The binder covers a mostly helical patch of uridine phosphorylase. One target helix presents aromatic, aliphatic and lysine side chains, then leads into a loop and strand bearing acidic residues. A second helical stretch, distant in sequence, adds alanines, glutamines and an arginine.

Target sequence: MACRTDMKLLDRFQFILPDLCFLTDDPYRVKMIAAHYLDHVEIFTETRGQVGLTGTFNNVPIIVLSAGIGKTSTMAYLTELCLKNQIKRVVYFGDCITNDPGLPIGSIVLINKAYENGKCYDASGKMLQNTEAILRETNIQVQNCVTTTDDHYLIDKKYRISQDSKVLDFTTAPIYKLNETANGLEALSILTVCENMSTNETIEEAARQRGGQIAIQLALRILSFHANILQ

The binder is a 76-residue minibinder that faces this patch with its second and third helices.

Starting design: MTKKQREAVKRLSELIAEMRAILKKYPADKDNDEVFEELTRLLVEFNELSVEARLPEKEKREFGRKSYEVRAAMHA

Folding the sequences together gives this model.
């Protein structure tokens, strides 16, 4: 996969960007996260409808960036960001589909493994350990899951979750693959169930837009866990 | 301050007042989707205007404190 053109997706670098990235699909979600949880917000890109901004979460500087839906758009944005910045840690937040009737709409899912085209890619072991430390201090209920990453589901809902996967998502596997390409990137996907194929339930759009606030707060805590707090 | 900065201060003050009024009226309804969505829209406008306005440091701190108080009330 290549960048779509010689054009730059991220075109405002008037300051040094942080090395911690909260990555998601929906630009409105980026604005909402900044509005609810960040201080000292600065927008560095809003070109082509996606939003990238910086701010501090509990005094830890982070990037929040939307990349659209699906693998290709997400990897184009993340790749350009990594080429222009030394990104150390990424948390991805988005939606997933399940066929498990016991996994309700809105459930928070931590992806420990992601399958794509018969290959398996792991989350950052360090980020998973950090998540366990955070969860011991909370009442947050999460499910550790294996996903199949296949954004063809967005076009053809005939696809089924593989035997080894409890959920299907649209982005995780190629993000995790970056660990294997030696960038040193630590990555973890935190997803919420938006559709259950066994029960034919789908999350209401208003609830999806508001929903996941607990998951977003957890993702912010994981991203910023033991980060260097200067000043 | 410039005319644009003064207009921004006026709108930021209106946004704070509107969010406070909603939170006062619906304190038990924080889980209400429509209330949450309206508060989010107001916070997004507030945040974007705050960034755009490039206010003097005193006004930035004042609105920063007010915004923090509103967010704390939302998430209490």
């Amino acid at each position: 996969m290549a960048c779509r053109t010689d054009m730059k997706l991220l075109d405002r670098f008037q300051f040094i960007l942080p090395d911690l990235c909260f990555l998601t699909d929906d630009p409105y979600r980026v604005k909402m996260i900044a509005a609810h949880y960040l201080d000292h917000v600065e927008i560095f890109t809003e070109t082509r409808g996606q939003v990238g901004l910086t701010g501090t979460f509990n005094n830890v500087p982070i990037i929040v960036l939307s990349a659209g839906i699906g693998k290709t758009s997400t990897m184009a944005y993340l790749t350009e960001l990594c080429l222009k910045n030394q990104i150390k840690r990424v948390v991805y937040f988005g939606d997933c589909i399940t066929n498990d009737p016991g996994l309700p709409i809105g459930s928070i899912v931590l992806i420990n493994k992601a399958y794509e085209n018969g290959k398996c890619y792991d989350a950052s072991g360090k980020m998973l350990q950090n998540t366990e430390a955070i969860l011991r201090e909370t009442n947050i209920q999460v499910q550790n899951c294996v996903t199949t990453t296949d954004d063809h589901y967005l076009i053809d809902k005939k696809y089924r979750i593989s035997q080894d996967s409890k959920v299907l998502d649209f982005t995780t596997a190629p993000i995790y693959k970056l660990n294997e390409t030696a960038n040193g990137l630590e990555a973890l996907s935190i997803l919420t169930v938006c559709e259950n194929m066994s029960t034919n339930e789908t999350i209401e759009e208003a609830a999806r837009q508001r929903g996941g606030q607990i998951a977003i707060q957890l993702a912010l805590r994981i991203l910023s866990f033991h980060a260097n707090i200067l000043q | 301050m410039t005319k644009k900065q003064r207009e921004a201060v006026k709108r930021l003050s209106e946004l704070i007042a509107e969010m406070r009024a909603i939170l006062k009226k619906y304190p038990a309804d924080k889980d209400n989707d429509e209330v949450f969505e309206e508060l989010t829209r107001l916070l997004v406008e507030f945040n974007e205007l705050s960034v755009e306005a490039r206010l003097p440091e005193k006004e930035k701190r004042e609105f920063g404190r007010k915004s923090y108080e509103v967010r704390a009330a939302m998430h209490a």

All structures and effects on binding described here are computed predictions, not laboratory measurements. Each variant is built on the best design so far and compared with it.

## Variant 1: V44F

Predicted consequence of V44F: preserved binding. Binder Val44, on helix 2, rests against target Lys31, and phenylalanine extends that reach to Tyr28, Met32 and Ala35. Binder Phe36 also gains target Met32. However, binder Thr40 loses target Tyr28 and Met32, and binder Glu48 loses its salt bridge to Lys31. Gains and losses seem to cancel, and the swap is not kept.

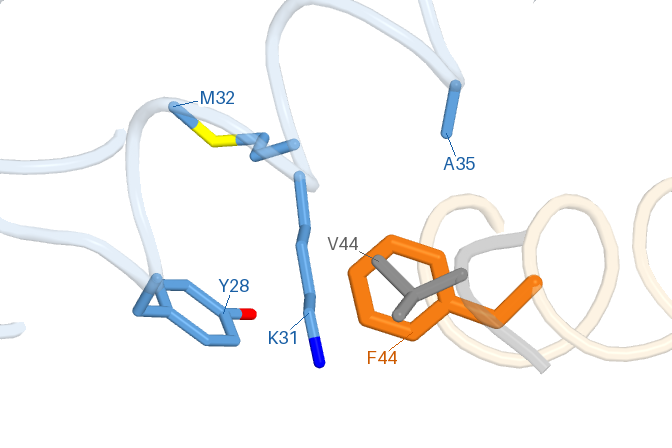
V44F beside target Tyr28, Lys31, Met32 and Ala35, with the old side chain gray, the new one orange and target residues blue. Each close-up shows one of several predicted models, with close polar atoms joined by dashes; the description keeps to bonds found in a majority of the models.

## Variant 2: N47E+R71T

With N47E+R71T, the binder is predicted to bind far less tightly. Binder Asn47, on helix 2, touches target Val41, while binder Arg71, on helix 3, lies against target His36 and pairs with Asp39. The variant cannot be placed reliably, so its contacts are unknown. Removing a positive charge and adding a negative one near an acidic region could both hurt.

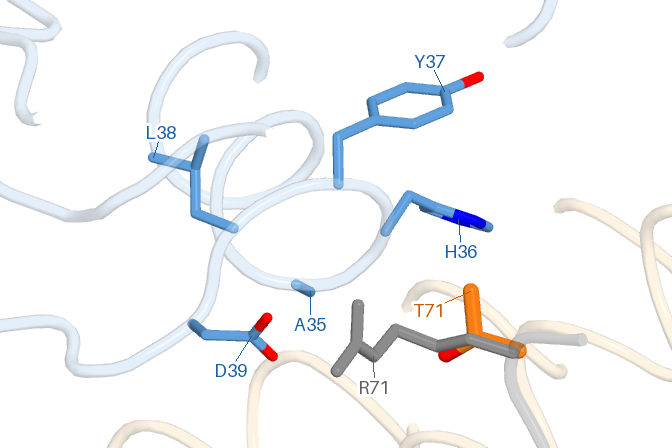
R71T, overlaid on the earlier design's pose, with target Ala35, His36, Tyr37, Leu38 and Asp39.

## Variant 3: T40M+R41Y

Assuming the binder acquires T40M+R41Y, the complex is expected to be far less stable. Binder Thr40 sits against target Tyr28 and Met32 and hydrogen-bonds to His36, whereas its helix 2 neighbor Arg41 only grazes Tyr28. No dependable arrangement emerges afterward. Methionine lacks threonine's hydroxyl and needs more room, a plausible cause, though the tyrosine may contribute.

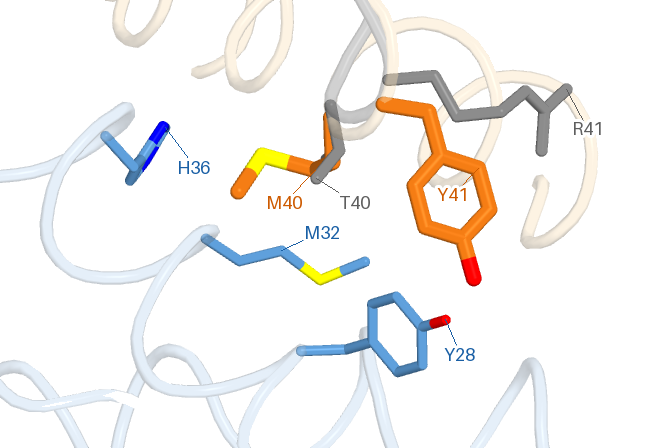
T40M+R41Y near target Tyr28, Met32 and His36.

## Variant 4: R54N

When R54N is introduced, predicted binding is essentially unchanged. Arg54, in a binder loop, forms a salt bridge with target Glu42, and asparagine makes no lasting contact. The bridge appears dispensable, perhaps because water competes well for charges at the rim of an interface. The starting design stays in place.

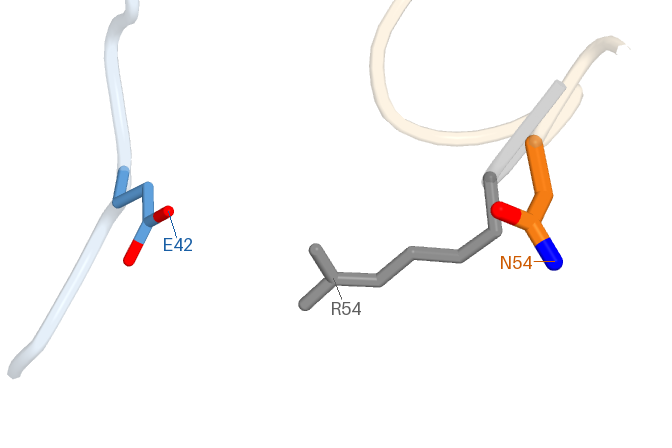
R54N with target Glu42.

## Variant 5: T40I

After T40I, the modelled binder holds the target much more loosely, and no trustworthy complex is found. This swap isolates binder position 40. Isoleucine branches like threonine but has an ethyl group in place of the hydroxyl. Losing the hydrogen bond to target His36, crowding near Tyr28 and Met32, or both could explain the drop.

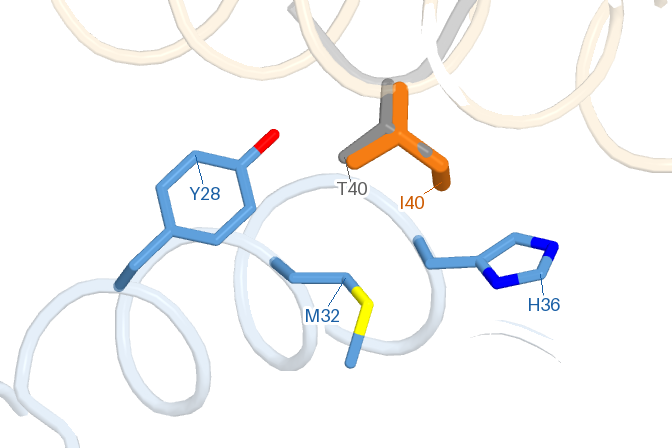
T40I among target Tyr28, Met32 and His36.

## Variant 6: E48K

Trying E48K: binding holds steady, per model. Binder Glu48, on helix 2, pairs with target Lys31, while the new lysine finds no consistent partner. Even charge reversal is tolerated, so this salt bridge probably contributes little. The swap is not carried forward.

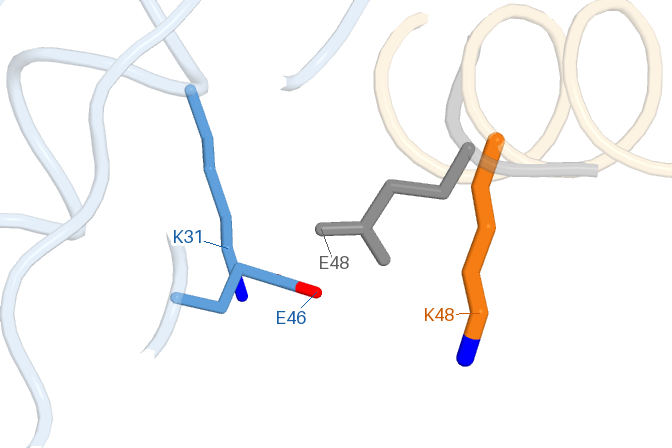
E48K with target Lys31 and Glu46.

## Variant 7: F36Y+V44A

Computed consequence of F36Y+V44A: greatly weakened binding. Binder Phe36, on helix 2, nestles among target His36, Arg210 and Gln213, spanning both helical stretches, and binder Val44 touches target Lys31. The variant's placement is uncertain. Tyrosine may push a hydroxyl into a snug site, and alanine offers less surface for packing, but their effects cannot be separated.

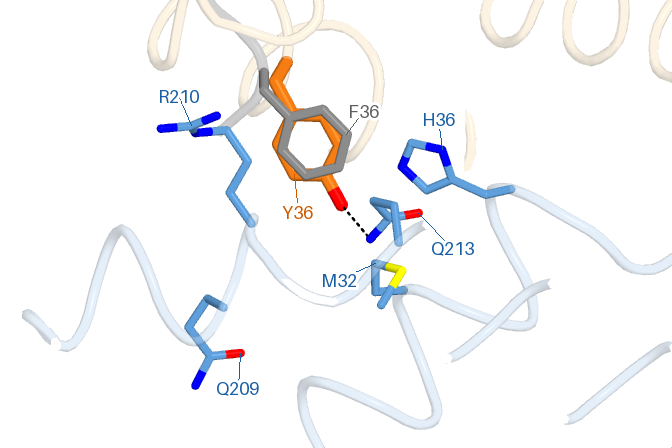
F36Y amid target Met32, His36, Gln209, Arg210 and Gln213.

## Variant 8: N47Y+R71L

With N47Y+R71L, the binder appears in the prediction to bind far less tightly, and it has no well-defined position. Leucine cannot reproduce the salt bridge from binder Arg71 to target Asp39, and tyrosine may be too bulky beside target Val41. As in variant 2, both positions change together, so neither can take the blame alone.

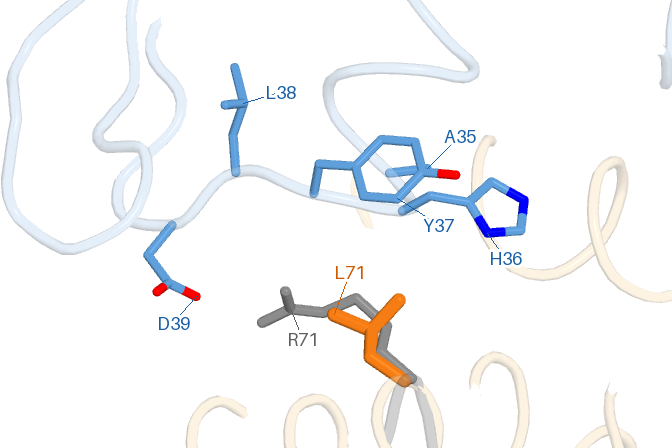
R71L, superimposed on the earlier design's pose, with target Ala35, His36, Tyr37, Leu38 and Asp39.

## Variant 9: T40D+E48D

If the binder acquires T40D+E48D, the modelled complex becomes much less stable, leaving no contacts that can be trusted. Aspartate at binder position 40 would put a charge against target Tyr28 and Met32, and at 48 it shortens the reach toward target Lys31. Given that E48K is tolerated and T40I is not, position 40 is the likelier cause.

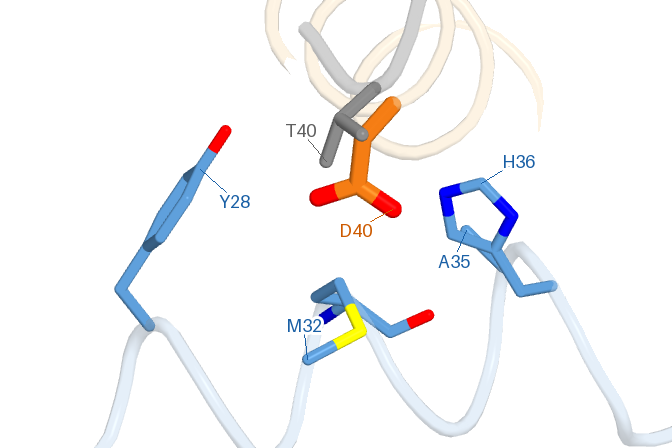
T40D, laid onto the earlier design's pose, with target Tyr28, Met32, Ala35 and His36.

## Variant 10: F36V+E48K

When F36V+E48K enters the best design so far, predicted binding is sharply weakened, with no convincing fit to the target. E48K alone is neutral, which points to F36V. Valine is hydrophobic but probably too short to fill the space the ring occupies between target His36, Arg210 and Gln213.

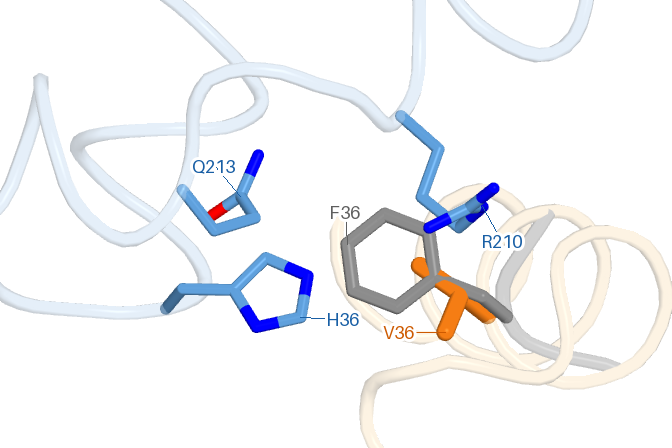
F36V, overlaid on the earlier design's pose, with target His36, Arg210 and Gln213.

## Variant 11: D31A+R71E

After D31A+R71E, the binder is expected to hold on far more loosely. Asp31, in a binder loop, only brushes target Arg210, so it seems to have little to lose. Glutamate at binder position 71 would face target Asp39 with a like charge. Repulsion is a reasonable inference, although there is no reliable structure to confirm it.

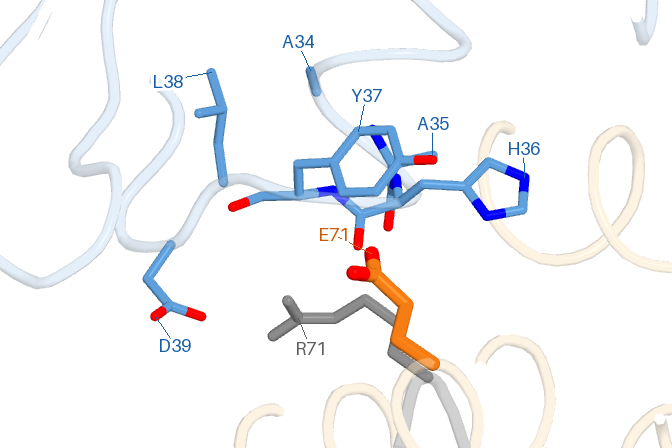
R71E, set on the earlier design's pose, with target Ala34, Ala35, His36, Tyr37, Leu38 and Asp39.

## Variant 12: N47L

Trying N47L: binding rises substantially, per model. Where binder Asn47 meets only target Val41, leucine also contacts Lys31, Ala34 and Ala35. The alanines, the valine and the lysine's hydrocarbon stem offer a nonpolar surface that likely suits leucine better than a polar amide. Binder Thr40 loses touch with target Tyr28, apparently at little cost. This variant becomes the best design so far.

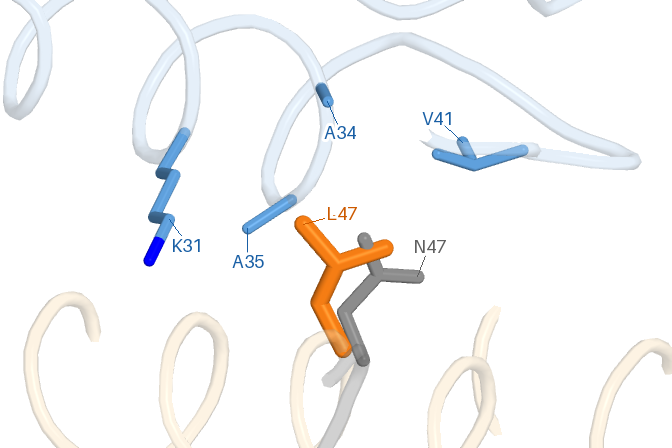
N47L with target Lys31, Ala34, Ala35 and Val41.

## Variant 13: E37V+Y68R

Predicted consequence of E37V+Y68R: strengthened binding. On binder helix 2, Glu37 touches target Ala206, and valine adds Gln209. On helix 3, Tyr68 merely skims target Asp39, whereas arginine forms a salt bridge with it. Elsewhere, binder Asp33 gains target Ala207, binder Phe36 gains target Gln209, and binder Arg71 hydrogen-bonds to the backbone of target His36. Either packing or charge pairing could be responsible, and both swaps are carried forward.

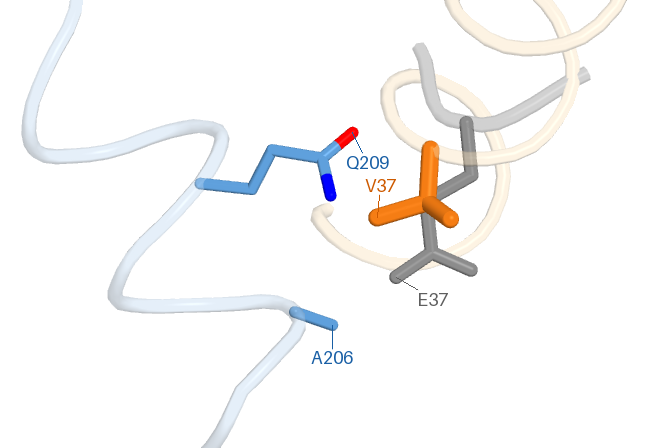
E37V beside target Ala206 and Gln209.

## Variant 14: E52A

With E52A, the modelled binder appears to bind about as tightly. Neither glutamate nor alanine at this helix 2 position makes a persistent target contact, and both suit a helix, which fits the neutral result. The binder keeps Glu52.

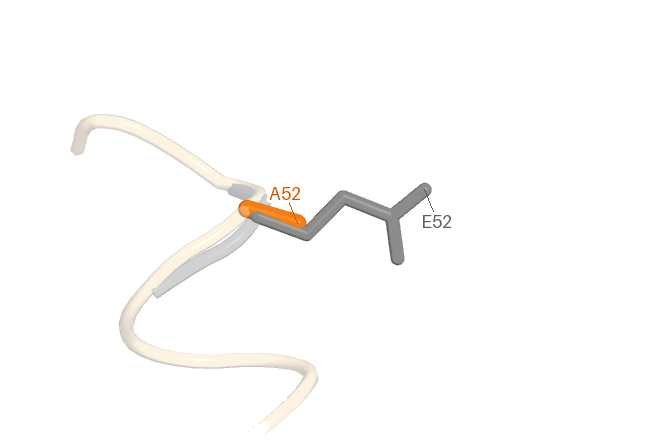
E52A, with no target residue near enough to draw.

## Variant 15: D31M+M74I

Assuming the binder acquires D31M+M74I, the complex is predicted to be more stable. Binder position 31 by now has a backbone hydrogen bond to target Arg210, and methionine retains it while also lying against that arginine. On binder helix 3, Ile74 touches target His36 just as Met74 does. The added loop packing is the visible difference, but neither swap is tested alone. Both join the best design so far.

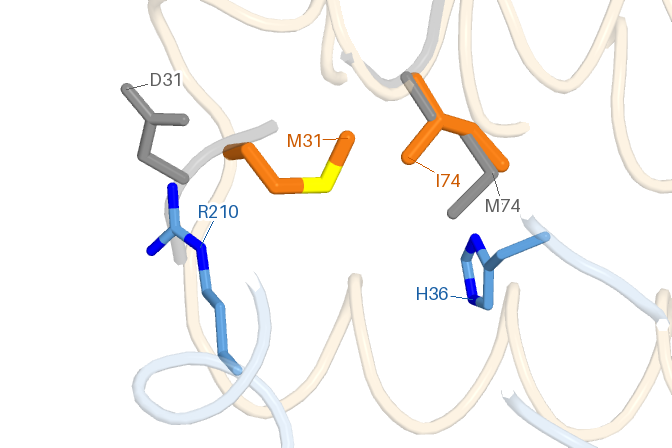
D31M+M74I with target His36 and Arg210.

## Variant 16: V37I

When V37I is introduced, computed binding is left about the same. Binder Val37 touches target Ala206 and Gln209. Isoleucine keeps only Ala206, and binder Asp33 slips away from target Ala207. These small contacts seem to matter little, and valine stays.

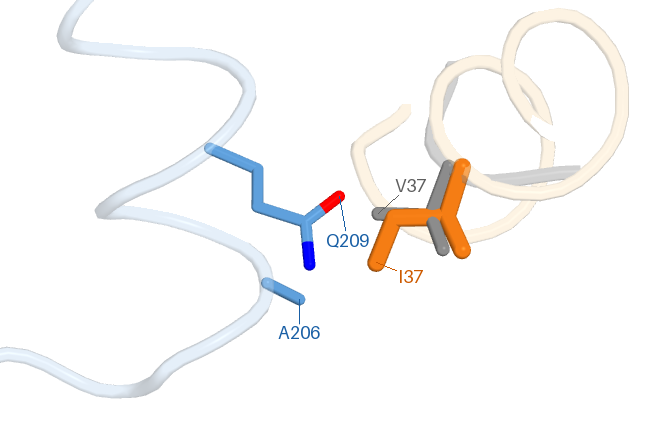
V37I next to target Ala206 and Gln209.

## Variant 17: T40W+H75L

After T40W+H75L, the binder is predicted to hold the target far more loosely than the best design so far does. Tryptophan at binder position 40 keeps target Met32 and a hydrogen bond to His36, loses Tyr28, and presses against His36 and Gln213. On binder helix 3, His75 hydrogen-bonds to target His36 and touches Tyr37, while leucine touches both without the bond. Binder Val51 also loses target Ile43. The contacts do not clearly explain so large a drop, though the bulky ring or the missing bond may contribute. Neither swap is kept.

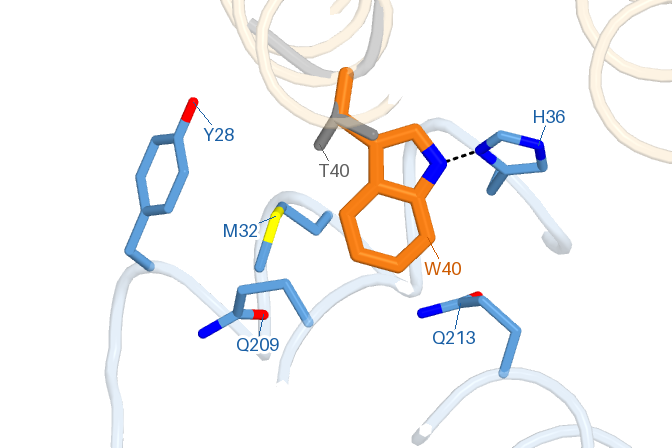
T40W among target Tyr28, Met32, His36, Gln209 and Gln213.

## The best design and what the target favors

The best design overall is variant 15, which carries D31M+E37V+N47L+Y68R+M74I. It ranks far above the start in predicted binding, and its interface is modelled with confidence.

Final sequence: MTKKQREAVKRLSELIAEMRAILKKYPADKMNDEVFVELTRLLVEFLELSVEARLPEKEKREFGRKSREVRAAIHA

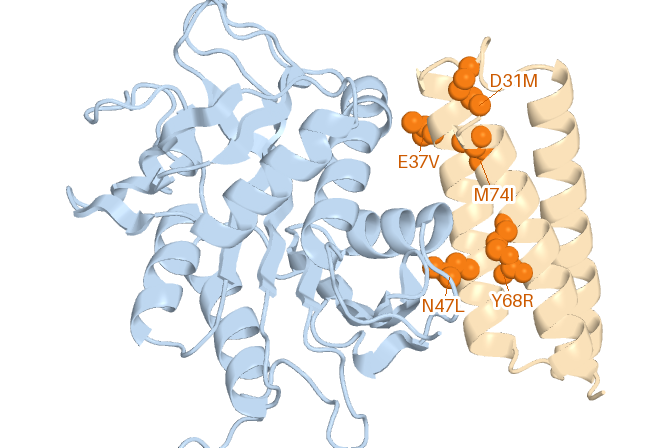
The whole final complex, with the target pale blue, the binder pale orange and side chains that differ from the start as orange spheres.

The predictions favor a closely fitted, largely nonpolar face on binder helix 2. Leucine at 47, covering target Lys31, Ala34, Ala35 and Val41, gives the clearest single gain. Binder Phe36 and Thr40 both meet target His36 and appear to need a plain aromatic ring and a small hydroxyl-bearing side chain, respectively.

On helix 3, they favor positive charge facing target Asp39, supplied by binder Arg68 and Arg71, with Ile74 and a hydrogen-bonding His75 against target His36. Nonpolar side chains at binder positions 31 and 37 seem to suit the target stretch from Ala206 to Arg210. Support for these choices comes from paired swaps, so it is less certain.

The salt bridges from binder positions 48 and 54 each look optional, and extra bulk at 44 brings no net benefit. The predictions argue against larger or charged residues at 40, against shrinking or hydroxylating the ring at 36, and against combinations that remove the binder's Arg71.